# Designing a minibinder against MabA

The target is the 3-oxoacyl-[acyl-carrier-protein] reductase MabA.

Target sequence: MDRLTGRVALVTGAAGGIGSATAQRLAREGARVIVTDVREPEARRVADEITASGGQAIALAHDVTDADAWQHVIDVAEVEYGGLGILVNNAGIGNFAGVEDITIEEYEKVIAVSQTSVFLGLKFAVAAVKASGHGSVVNISSICGVAGTTGRSFSYHAAKGAVGQMTKNTAIRWAQEGVRVNSVHPGYIGTPGVLAKGDDVVAALVATTPMGRLGDPDEIASVVAFLASDDASFVTGAEIHVDGGFLAR

Starting binder sequence: GKARELREMAERYMARLAEIARNLPGEAKPDELAEFALEAADDFDVDEDEDPDIHELARELFLEVARAARPVLDENLREIAEERRRRGQ

Predicted starting complex, target first:
Amino acid sequence: MDRLTGRVALVTGAAGGIGSATAQRLAREGARVIVTDVREPEARRVADEITASGGQAIALAHDVTDADAWQHVIDVAEVEYGGLGILVNNAGIGNFAGVEDITIEEYEKVIAVSQTSVFLGLKFAVAAVKASGHGSVVNISSICGVAGTTGRSFSYHAAKGAVGQMTKNTAIRWAQEGVRVNSVHPGYIGTPGVLAKGDDVVAALVATTPMGRLGDPDEIASVVAFLASDDASFVTGAEIHVDGGFLAR
Amino acid sequence: GKARELREMAERYMARLAEIARNLPGEAKPDELAEFALEAADDFDVDEDEDPDIHELARELFLEVARAARPVLDENLREIAEERRRRGQ
Repeated sequence: MDRLTGRVALVTGAAGGIGSATAQRLAREGARVIVTDVREPEARRVADEITASGGQAIALAHDVTDADAWQHVIDVAEVEYGGLGILVNNAGIGNFAGVEDITIEEYEKVIAVSQTSVFLGLKFAVAAVKASGHGSVVNISSICGVAGTTGRSFSYHAAKGAVGQMTKNTAIRWAQEGVRVNSVHPGYIGTPGVLAKGDDVVAALVATTPMGRLGDPDEIASVVAFLASDDASFVTGAEIHVDGGFLAR
Repeated sequence: GKARELREMAERYMARLAEIARNLPGEAKPDELAEFALEAADDFDVDEDEDPDIHELARELFLEVARAARPVLDENLREIAEERRRRGQ
């Protein structure tokens, strides 16, 4: 796998779950990967796994709500890897509360990490991804960014819905500037954190999913790798559902 | 105390489960049960380092909620299968 040879990728929230699988997949396909997360030791562990497997990665601490941290991460990409062509906005958090129950402070925290961070990533990375000549941005949204589900998780739905519109807007704005922008909308994915919740929890999630199973983190990562590559050269502004049929119900 | 709060939380989850179950006949509730399961797992995940006795109580209460949920999950699967037969003949 070498579709991404010579490319430089930044993955946020990359210490675990979908983020770490994505960082590993992009490196297997030849990218040099900057692995970022607020949890620096865990990000470093992912970067070490990549290099032990013959890939190239570095790890950085990265609070995605902090503009100075974004500037620093972009500067490191320039210094260490000579630029940045692929941005994966994956960092995010949720909250289960409905609209009447969530506090203003809880709402604002979800918006900052799951929505505003995507704006900051777009804002701070734009010059670098344009300059790369093969810019690709992939924003990780959710099935909750498309469907209202049961009316719970109000702030998460709001943030992930906004990410979809940010994707379309910037895709149009950058279409003639050599940068594609797409979103990926995962369903229920069998990350270590989800699997650790137990078989009854897993069974409840599986029951929502027409394919009758959880997705694997690499099943999200493979779509991200496709969108990052020139195989997706005419794909921009797209919302790609990777949800085992959840949204088709 | 913490023990009282956990027991009250378990009672709230049991009541929520009962409501889902009452609305289940004739209509699968996969999204409601998925959210129930994720929220319960999160709320009963108490750090063992904080208080080992409270951690053990939370685990026991979660298992009790999970045990009560099992037949509701099974009925949900039967309703899903019935809906598929009505649609996918």

Every structure and change in binding described here is a prediction, not a measurement.

## Helices 2 and 3 against the target

The first mutant carries the binder replacements E32->M and A66->K. Predicted binding is weaker, so the starting design remains the current lead. On helix 2, methionine rests against target T150 as glutamate did; on helix 3, lysine only grazes target D200, like alanine. Elsewhere two salt bridges form and two packing contacts disappear, leaving no clear explanation.

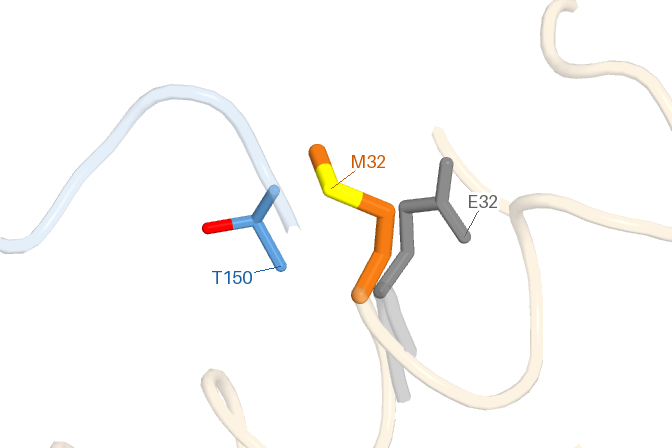
Binder E32->M beside target T150, with the old side chain gray, the new one orange and the target blue. Dashes in these pictures mark polar contacts in a single prediction; the description keeps to bonds found in a majority of the models.

With A41->L and R70->N, the binder comes out far behind in the prediction. Its A41 lay against target K197 and its R70 paired with target D200, but the mutant cannot be placed reliably. Crowding by leucine or loss of the charge pair could be responsible.

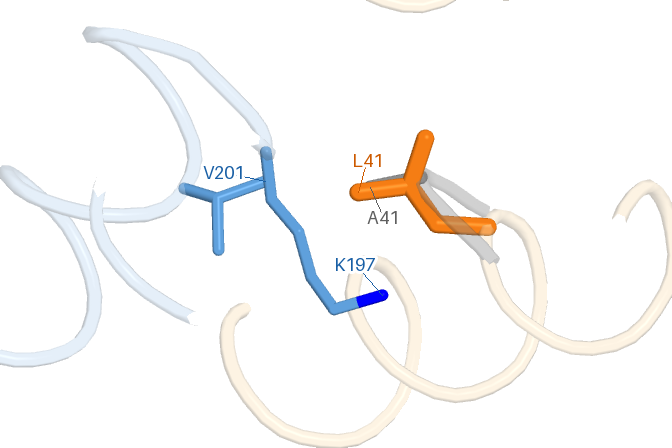
Binder A41->L with target K197 and V201.

Combining P30->K, D31->S and A41->I is expected to hurt greatly. In the current lead, P30 meets target A207 and T208, while D31 touches target F246 and bridges to R249. The binding mode again becomes uncertain. Both mutants that enlarge A41 behave this way, suggesting limited room there, although neither isolates it.

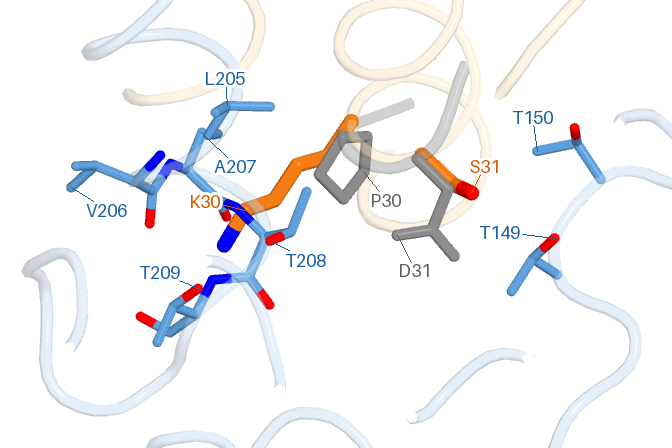
Binder P30->K and D31->S, overlaid on the earlier design's pose, near target T150, A207 and T208.

Next come E32->P, F62->H and A66->I, and predicted binding is much weaker. The original residues contact target T150 and lightly brush K197, V201 and D200; the mutant has no dependable placement. Proline may disturb helix 2, or histidine may fill the phenylalanine's space poorly.

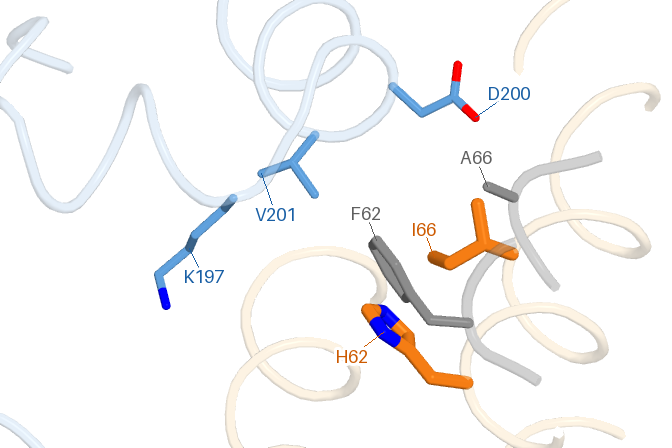
Binder A66->I and F62->H with target K197, D200 and V201.

The pair E32->A and A37->M comes out ahead in the prediction. Binder A37 reached only target V201, whereas the long, flexible methionine also reaches D200 and A204. Binder position 32 largely withdraws from target T150, and binder E35 gains a salt bridge to target R152. Either the wider packing or the charge pair could contribute. Both replacements are carried forward in the current lead.

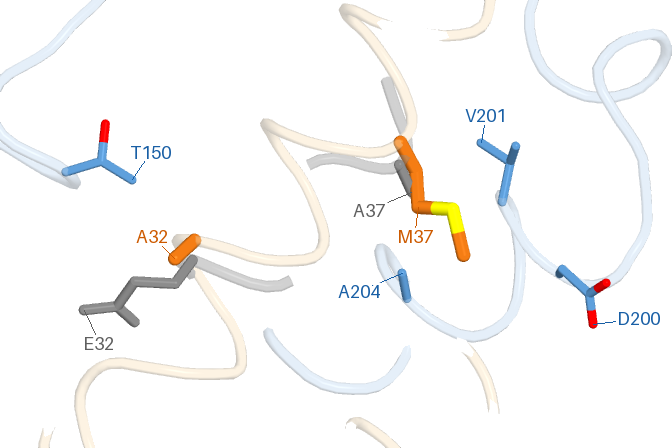
Binder A37->M and E32->A with target T150, D200, V201 and A204.

## Charged contacts and the surrounding surface

Introducing R16->L, D42->R and A66->V makes predicted binding much weaker. Leucine removes a positive charge near target R152, and valine makes fuller contact with target D200. However, binder D42 forms a salt bridge with target K197 in the current lead. Arginine trades this for contact with target F96 and a hydrogen bond to the G94 backbone, plausibly a poor exchange so near a lysine.

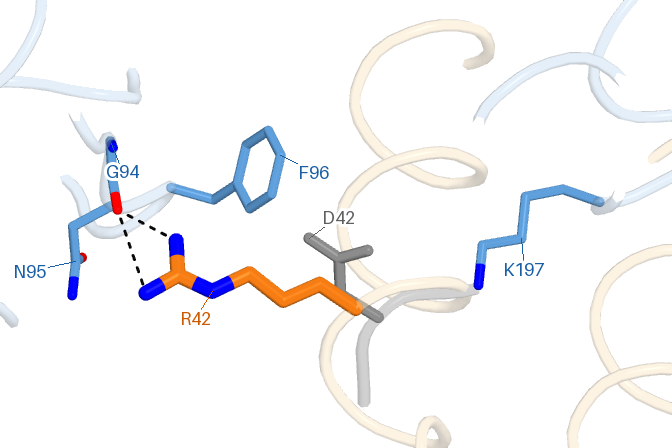
Binder D42->R among target G94, N95, F96 and K197.

A15->E in helix 1 and L24->K in a loop are together expected to hurt. Neither position contacts the target consistently, before or after, so the interface does not explain the result.

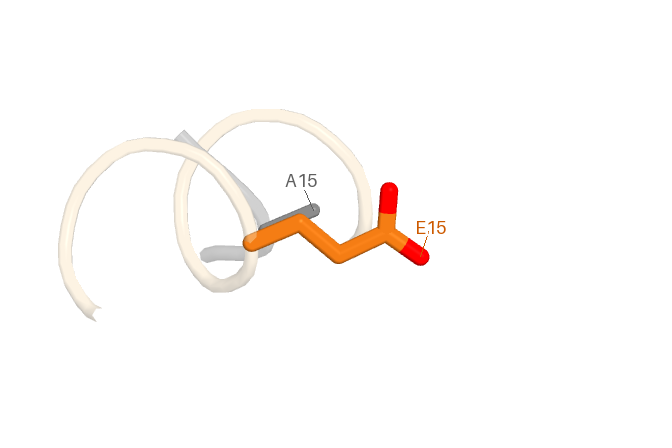
Binder A15->E, with no target residue close enough to draw.

A mutant with D31->E, E39->S and L73->Q falls far behind in the prediction. Glutamate at 31 keeps its charge yet loses the salt bridge to target R249, a reminder that length matters too. Serine at 39 gives up the bridge to target R152, and binder E35 loses hydrogen bonds to target T150 and S153. A new hydrogen bond from glutamine to the target A203 backbone apparently cannot compensate.

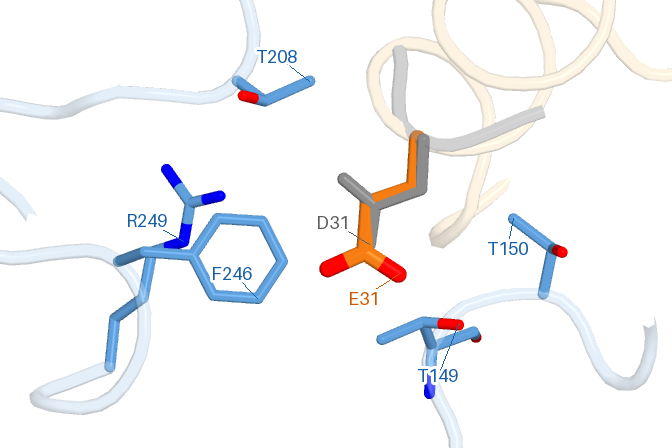
Binder D31->E near target T150, F246 and R249.

For R16->I with D42->N, predicted binding is weaker. Isoleucine removes the like charge near target R152 but adds no lasting contact. Asparagine, similar in size to aspartate but neutral, leans on target F96 instead of pairing with K197. Binder E35 also loses its bridge to target R152, so lost charge pairing is a likely cause.

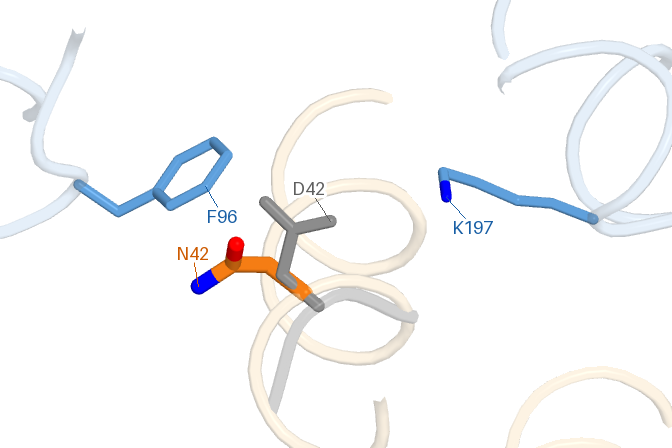
Binder D42->N with target F96 and K197.

## Around target D200 and V201

H55->N with A66->T leaves predicted binding about the same, and neither is kept. Binder position 55 stays off the interface, while threonine skims target V201 as well as D200. Position 66 thus seems to tolerate a small polar side chain.

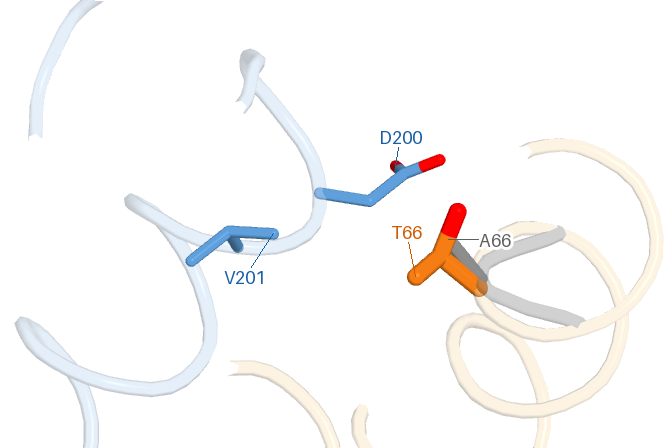
Binder A66->T beside target D200 and V201.

The replacements M37->E and A66->L are expected to hurt substantially. Glutamate still contacts target V201 and A204 and adds a backbone hydrogen bond, but loses methionine's contact with target D200. An acid may be unwelcome on a nonpolar patch beside another acid. Leucine makes only glancing contact, though its share of the loss is unknown.

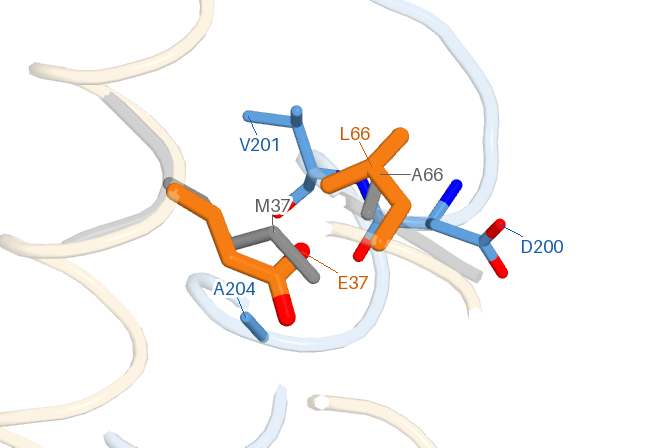
Binder M37->E and A66->L with target D200, V201 and A204.

Together, D42->A, R70->S and L77->I put the binder far behind in the prediction. The salt bridges to target K197 and D200 both vanish, although serine hydrogen-bonds to D200. Isoleucine also loses leucine's contact with target A207, which binder L73 picks up. The missing charge pairs probably matter, but the effects cannot be separated.

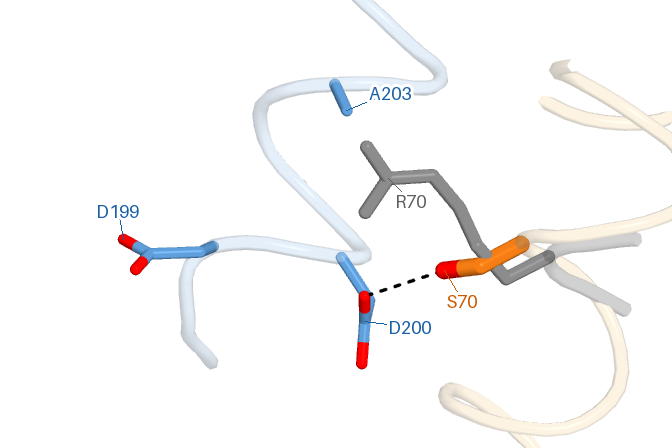
Binder R70->S near target D199, D200 and A203.

Making M37->A alongside L63->Q is roughly neutral in the prediction, and the current lead keeps M37 and L63. Alanine retreats from target D200 and A204, binder L73 gains contact with target A207, and binder position 63 remains off the interface. This cautions against crediting methionine alone for the earlier gain.

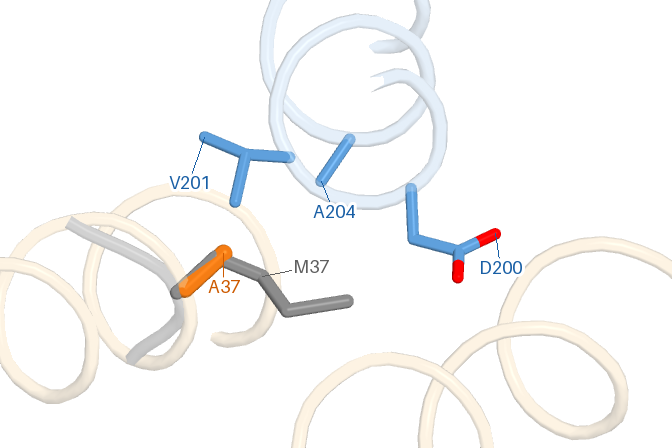
Binder M37->A with target D200, V201 and A204.

## The target's loops and the flanks of the site

With R16->W and E39->V, predicted binding is much weaker. Tryptophan lies against target R152, replacing a like charge. Valine preserves contact with target F96 but cannot form glutamate's bridge to R152. Both mutants lacking binder E39 fare badly, which suggests that its charge is valuable.

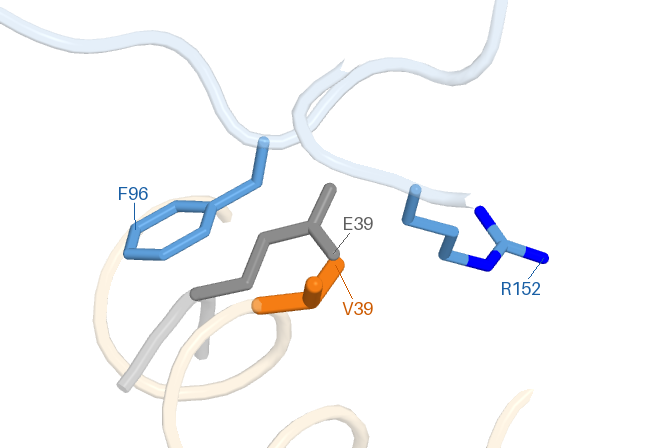
Binder E39->V with target F96 and R152.

F62->W plus A66->Y comes out far behind in the prediction. Tryptophan contacts target V201 as phenylalanine did, and tyrosine turns a marginal touch on target D200 into packing and a hydrogen bond. These contacts do not explain the loss; two large rings a helical turn apart may strain the binder.

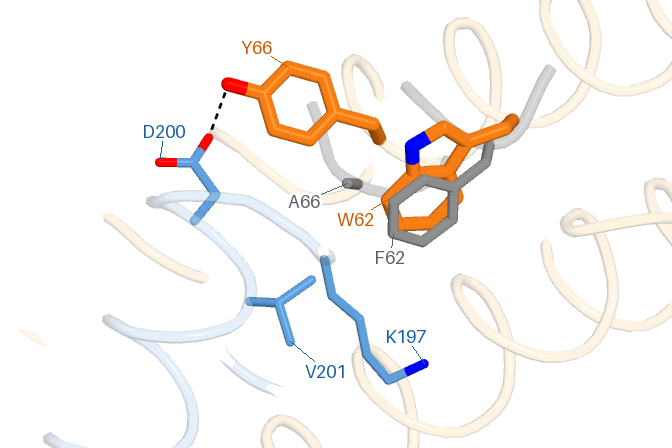
Binder F62->W and A66->Y with target K197, D200 and V201.

The combination of E27->L, P30->D and P71->V is expected to help. Binder E27 had no stable partner on the target, whereas leucine settles against target R249, whose side chain offers a nonpolar stretch as well as a charge. Aspartate exchanges proline's packing against target A207 for light contact with A204, A207 and T208. Binder position 71 stays off the interface. The leucine contact is a plausible but unproven cause, and all three replacements are kept.

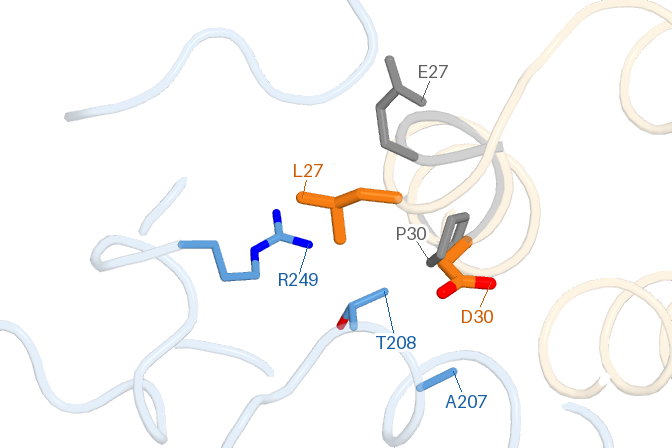
Binder P30->D and E27->L with target A207, T208 and R249.

## The interface as a whole

This last mutant is the best design overall, with stronger predicted binding than the start and a confidently modelled interface. It carries E27->L, P30->D, E32->A, A37->M and P71->V.

Final binder sequence: GKARELREMAERYMARLAEIARNLPGLAKDDALAEFMLEAADDFDVDEDEDPDIHELARELFLEVARAARVVLDENLREIAEERRRRGQ

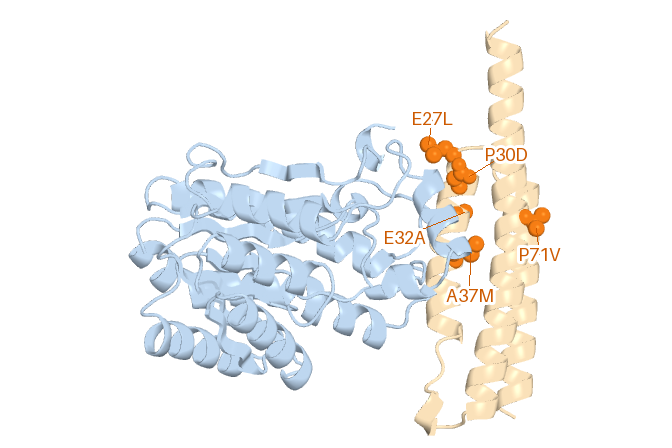
The final complex, with the target pale blue, the binder pale orange and side chains that differ from the start as orange spheres.

The predictions favor a binder whose helix 2 offers acids to the target's basic residues: D31 to target R249, E35 and E39 to target R152, and D42 to target K197. On helix 3, binder R70 supplies the positive partner for target D200.

Between these charges, the models place nonpolar side chains. Binder A34 and L38, neither of which is varied, cover target Y188 and L205, while binder M37, F62 and L73 cover the patch around target V201 and A204. Leucine at 27 and alanine at 32 accompany predicted gains, and position 37 appears to accept methionine or alanine.

The predictions argue against removing the salt bridges, putting an acid at binder position 37, or enlarging A41. At binder position 66 they favor alanine or threonine over valine and larger residues. Because every mutant combines replacements, these preferences for single positions remain inferences.